Interviewer: The target is a sulfurtransferase TusA family protein from Pseudomonadota.

Target sequence: MATGRYDRSIAMKQQFTTWWDWLLSKDVISISRELHCVELPDGEVVRVTHTVDCMDTACPRPQMAVMNMMESMEKGDVLELITDNPSAIETVPALVLVLYSEHLATIHTDDGWSIYIRKGE

Starting minibinder: GEEFEEELEELFPKEDRKIVRKLYKRFKKRMKKRKKIFEKLMEDVDDEEDKEEAHEEFARYMSKKFEDFIEKARELVEERRRKRKKKKQ

Predicted structure:
Amino acid sequence: MATGRYDRSIAMKQQFTTWWDWLLSKDVISISRELHCVELPDGEVVRVTHTVDCMDTACPRPQMAVMNMMESMEKGDVLELITDNPSAIETVPALVLVLYSEHLATIHTDDGWSIYIRKGE
Amino acid sequence: GEEFEEELEELFPKEDRKIVRKLYKRFKKRMKKRKKIFEKLMEDVDDEEDKEEAHEEFARYMSKKFEDFIEKARELVEERRRKRKKKKQ
């Protein structure tokens, strides 16, 4: 009976469409896996493994980007969050603690801030 | 509430349901903390369309975490069954 196979095919298309729509909703946030080193204010040099550019985004998008990116990171990976949203400066460190991770530094830049986060357990 | 927890447990063999229940209780507690932070963030969002979009994104995030929980719980249950079979030999 072809009906059962058709029903499963429809369910898979619906799941794919949902993921596709979610991916497109993220197109205002730029993600990079290009590795680079950054010297933190305390002199520690860290290797950034994930960069999320959240310039020109409003609360809560920078914070949600952190939550979502942390799901794809491994212990020890370092996230660089780029933002011009002052609310993120206040809230991301607290969020990071709830995610069992470490806020390394927040660095003021010409256009905003860069926030550095190390993935914990 | 309790009906959902009973349906969740039925995904697992009876001998493993007690540990799954404990895992789920911890999972709920951890997700509740994340929900509290999200709710605080929403206090600063003025636009109603932005609020709706943020709630939908957070709901998708929570659904993904639940799927991850189920996958990890199944892996733990499978490992427990393998160890039990070794001890009975």

Designer: All structures and outcomes here are model predictions, not experimental results.

Interviewer: Label the R60H, K65Q design: gain, loss or neutral for binding?

Designer: A predicted gain, so it becomes the incumbent. On the binder's third helix, Arg60 has no stable partner, whereas His60 rests against target Trp19. Gln65 trades lysine's salt bridge to target Glu71 for a hydrogen bond, and binder Arg34 gains one to the target's Val98 backbone. Histidine's flat ring may suit tryptophan, but neither mutation can take sole credit.

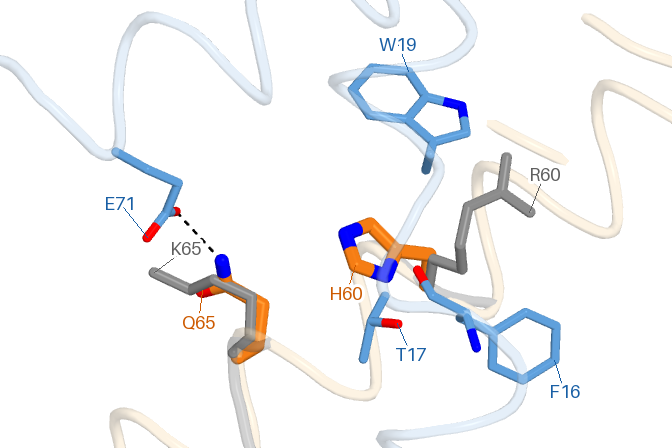
R60H and K65Q near target Trp19 and Glu71, with old side chains gray, new ones orange and target residues blue. Dashes in these pictures mark polar contacts in a single prediction; the description keeps to bonds found in a majority of the models.

Interviewer: Is the E7F design a better binder than the incumbent?

Designer: No, they're predicted to be on par, so the incumbent stays. Glu7, on the binder's first helix, only grazes target Arg8, and phenylalanine finds no lasting partner.

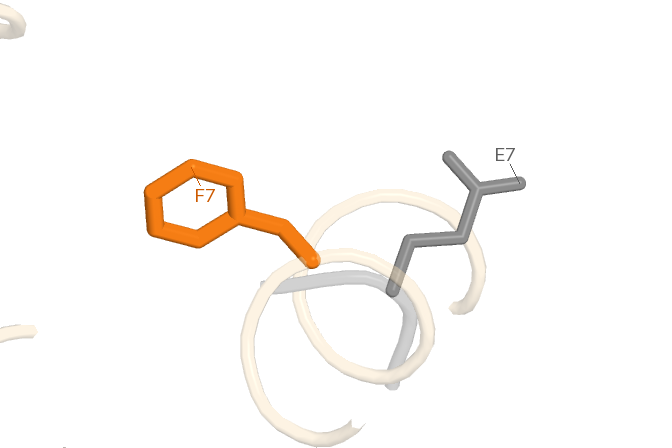
E7F, with no target residue close enough to draw.

Interviewer: Would you keep A59E with Y61F, or drop it?

Designer: Drop it; predicted binding suffers. On the binder's third helix, Ala59 has no regular contact, while Tyr61 lies against target Met67. The design has no reliable placement, so either the added charge or the missing hydroxyl could be responsible.

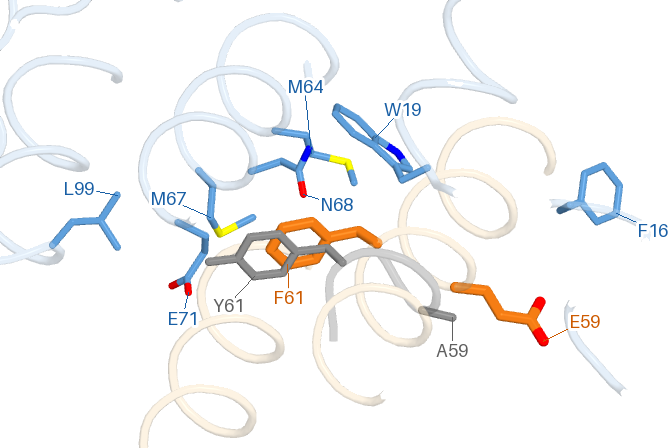
Y61F and A59E, with target Met64, Met67 and Glu71.

Interviewer: Is binding gained or reduced with E7P, E56V and E57D?

Designer: Sharply reduced, in the prediction, and the binding arrangement becomes uncertain. Binder Glu57, on the third helix, hydrogen-bonds to target Trp19 and touches both it and Trp22; aspartate may be too short for that. Binder Glu7 and Glu56 offer little contact, though proline and valine could weaken their helices.

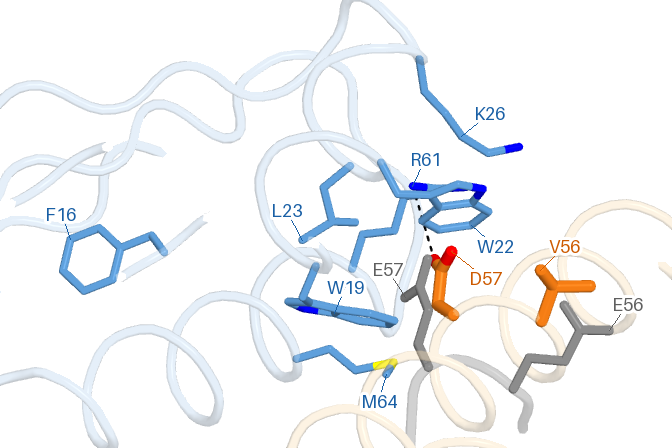
E57D and E56V, with target Trp19, Trp22 and Met64.

Interviewer: Claim: L41Q, S63D and E67W together beat the incumbent. Agree or disagree?

Designer: Disagree; predicted binding is far worse, with no dependable docking. Leu41, on the binder's second helix, nestles against target Cys59, Gln63 and Thr91, where polar glutamine may fit poorly. The third-helix mutations could contribute too, although Ser63 has no partner and Glu67 only brushes target Lys13.

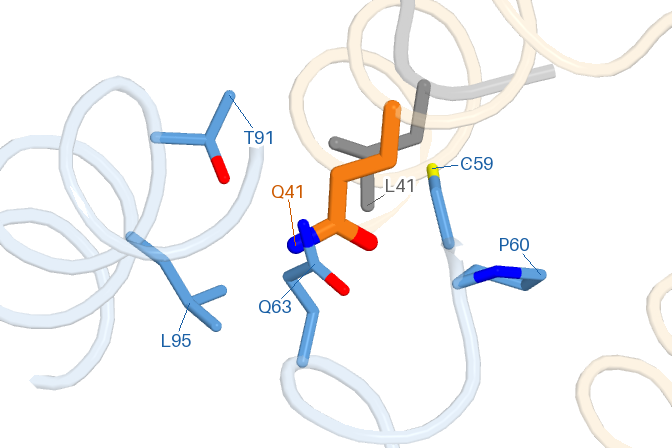
L41Q, with target Cys59, Gln63 and Thr91.

Interviewer: Could Y61F with E67A give a tighter hold on the target?

Designer: No, a much looser predicted hold, with no clear placement. Both designs containing Y61F fare poorly, and binder Glu67 is peripheral. That suggests the hydroxyl of binder Tyr61 matters, though the mutation is not isolated.

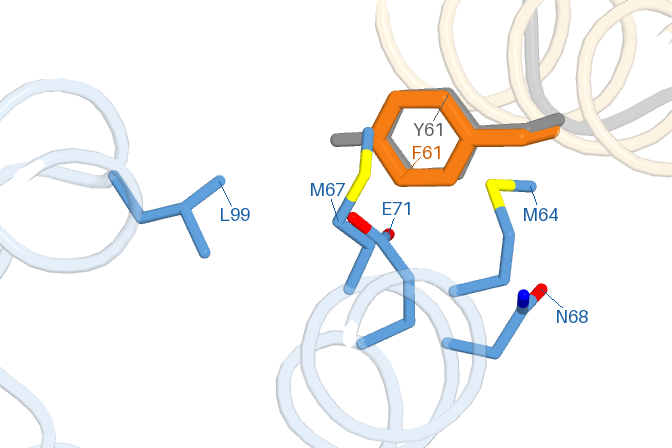
Y61F, with target Met67, Asn68 and Glu71.

Interviewer: Gain, loss or neutral for E7K with L11M?

Designer: Neutral in the prediction, so the incumbent stands. The binder shifts position, but neither new first-helix side chain engages the target consistently.

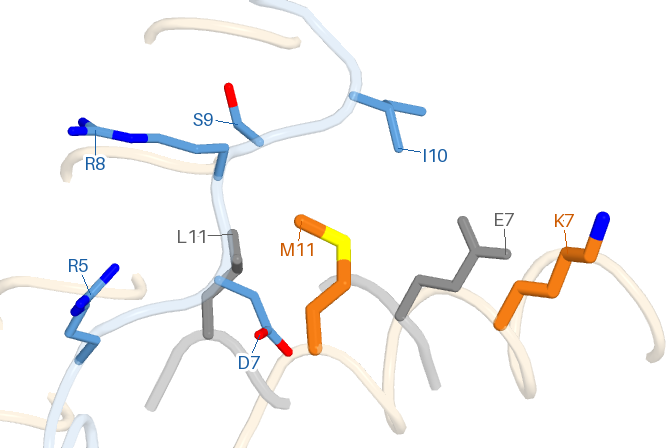
L11M and E7K, with target Asp7, Arg8 and Ile10.

Interviewer: Does E57K make a better binder than the incumbent?

Designer: No, a far poorer one is predicted, and its position is unresolved. This mutation alone removes the binder glutamate that meets target Trp19 and Trp22. Lysine reverses the charge and cannot accept a hydrogen bond. Taken with the aspartate design, that suggests a need for both an acceptor and enough reach.

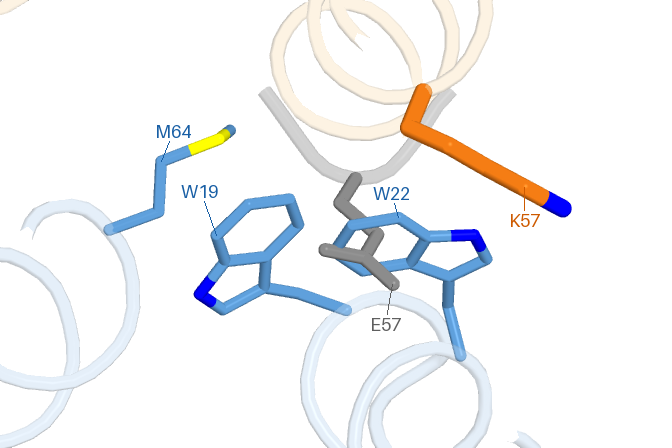
E57K, with target Trp19, Trp22 and Met64.

Interviewer: Keep or drop I37M, A59M and Y61T?

Designer: Drop them; predicted binding suffers badly, and no convincing complex emerges. Ile37, on the binder's second helix, meets target Leu95 and Val98, and methionine changes that hydrophobic fit. Threonine removes the ring lying against target Met67. Binder Ala59 has no contact to lose, but the effects cannot be separated.

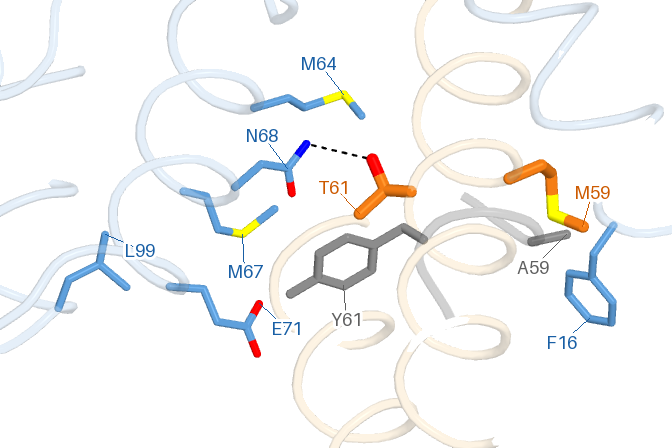
Y61T and A59M, with target Met64, Met67 and Glu71.

Interviewer: Is binding gained or reduced with M42Y and H60L?

Designer: Greatly reduced, by prediction, with no trustworthy arrangement. Met42, on the binder's second helix, only skims target Pro60, and tyrosine might crowd it. Leucine removes the binder's histidine ring from beside target Trp19. Either could explain the loss.

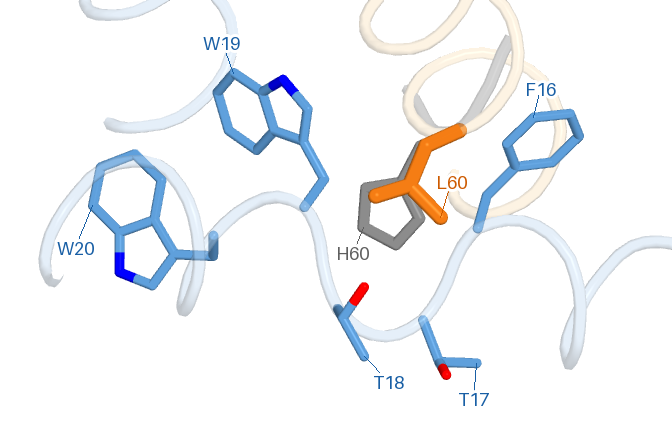
H60L, with target Phe16, Trp19 and Trp20.

Interviewer: Claim: H60E improves on the incumbent. Agree or disagree?

Designer: Disagree; it is predicted to bind far worse and finds no settled position. Here the loss of binder His60 is isolated. A carboxylate is probably a poor substitute for a ring against target Trp19.

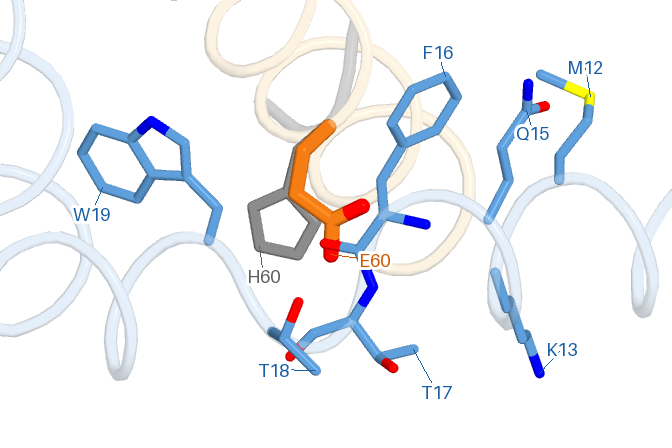
H60E, with target Phe16, Thr18 and Trp19.

Interviewer: Could K33A tighten the hold?

Designer: Yes, the predicted hold is tighter, making this the incumbent. On the binder's second helix, alanine touches target Val98 just as lysine does, and the binder shifts. A small, helix-favoring residue may sit more comfortably by that hydrophobic side chain, though the contacts alone don't explain the gain.

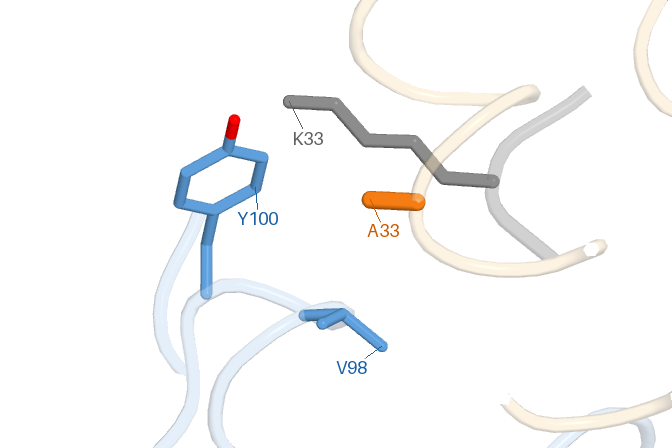
K33A, with target Val98 and Tyr100.

Interviewer: How would you label E67I: gain, loss or neutral?

Designer: Predicted neutral, so it isn't carried forward. Binder Glu67 now just grazes target Thr3, and isoleucine has no persistent partner. The binder moves and its Glu53 gains a salt bridge to target Lys26, without evident benefit.

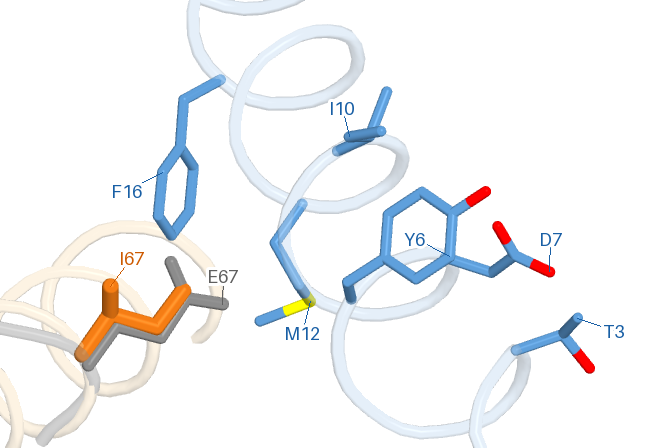
E67I, with target Thr3, Tyr6 and Ile10.

Interviewer: Is F66N a better binder than the incumbent?

Designer: No, the predictions put them level, and the incumbent remains. Neither side chain at this third-helix position holds a contact with the target.

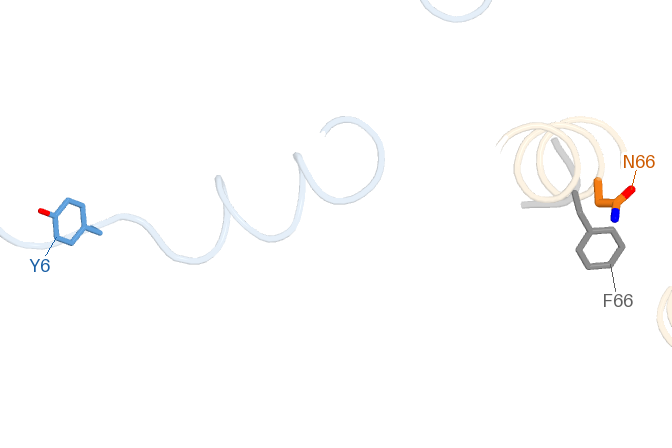
F66N, with target Tyr6.

Interviewer: Would you keep R30V with F66L?

Designer: Drop it; predicted binding falls steeply, and the docking becomes doubtful. Arg30, on the binder's second helix, lies along target Tyr100, which short valine may not reach. Since binder position 66 tolerates asparagine, R30V is the likelier cause.

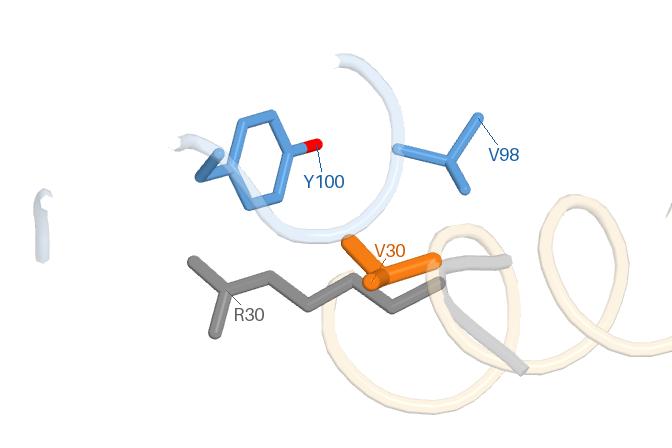
R30V, with target Val98 and Tyr100.

Interviewer: Does K64R gain or reduce binding?

Designer: Binding is predicted to gain, so this is the new incumbent. Lys64, on the binder's third helix, has no fixed partner. Arginine hydrogen-bonds to target Asn68 and forms a salt bridge with Glu71, plausibly because its broad tip can span both. As the binder shifts, its Arg30 pairs with target Glu121, and its Asp68 no longer sits near the like-charged Glu71.

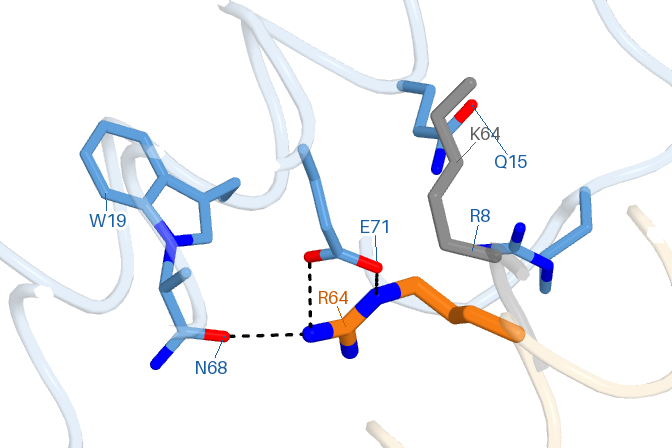
K64R, with target Asn68 and Glu71.

Interviewer: Claim: D47S, E53Y and E67K together bind better than the incumbent. Agree or disagree?

Designer: Agree, the prediction is better, and all three are kept. On the binder's third helix, Tyr53 gives up glutamate's salt bridges to target Lys26 and Arg61 and settles against Trp19. Binder Asp50 also reaches Trp19, while Glu57 gains hydrogen bonds to the target's Trp20 backbone and Asn68. Binder Ile37 loses target Ala94, Leu41 loses Cys59, and Arg64 loses Asn68.

Neither the binder's loop position 47 nor position 67 contacts the target consistently, before or after. The added ring is therefore a plausible cause, but it is not isolated.

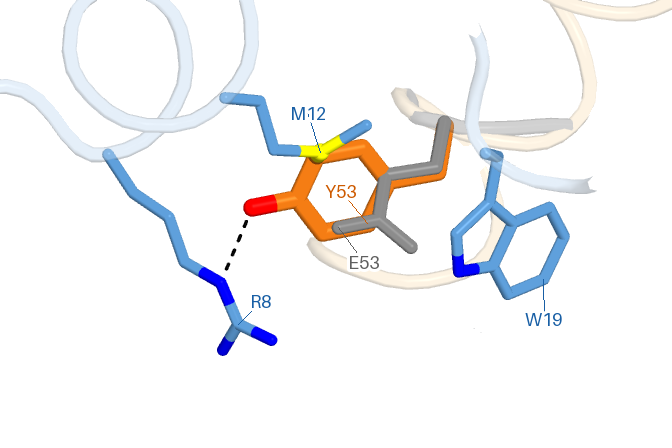
E53Y, with target Arg8, Met12 and Trp19.

Interviewer: Which design is best overall?

Designer: That one, carrying K33A, D47S, E53Y, R60H, K64R, K65Q and E67K. It is predicted to bind far better than the start, with a confidently modelled interface.

Final sequence: GEEFEEELEELFPKEDRKIVRKLYKRFKKRMKARKKIFEKLMEDVDSEEDKEYAHEEFAHYMSRQFKDFIEKARELVEERRRKRKKKKQ

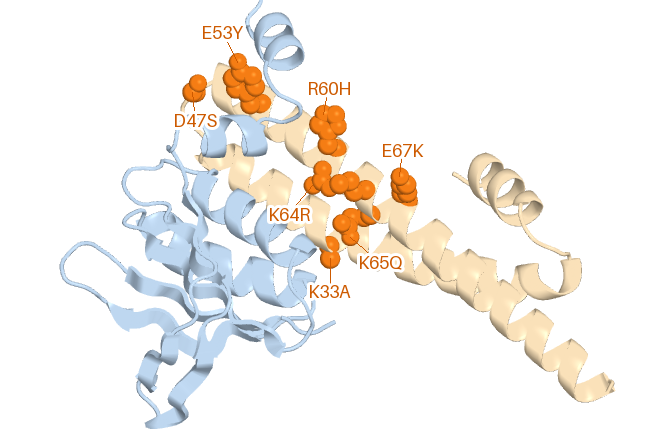
The final complex, with the target pale blue, the binder pale orange and side chains that differ from the start as orange spheres.

Interviewer: What does this target want from a binder?

Designer: The predictions favor a largely hydrophobic face with polar anchors. From the binder's second helix, Ala33 and Ile37 cover target Val98, with Ile37 also meeting Leu95. Binder Leu41, Met42 and the loop's Val45 cover the patch formed by target Cys59, Pro60, Gln63 and Thr91. Long, basic side chains suit binder positions 30 and 34, reaching target Tyr100, Glu121 and the Val98 backbone.

On the third helix, they favor rings at binder positions 58 and 61 against target Met67, and Tyr53 beside target Trp19. Binder Asp50 pairs with target Arg61, and Glu57 hydrogen-bonds to the target's Trp19 and Trp20 backbone and to Asn68. Target Glu71 suits hydrogen-bond donors, here binder Arg64 and Gln65. Binder His60 is worth retaining, although it is not among the final contacts.

The clearest things to avoid are lysine at binder position 57 and glutamate at 60. Replacing binder Arg30, Leu41 or Tyr61 also looks risky, though that evidence comes only from combined mutations. Binder positions 7, 11, 66 and 67 appear more forgiving.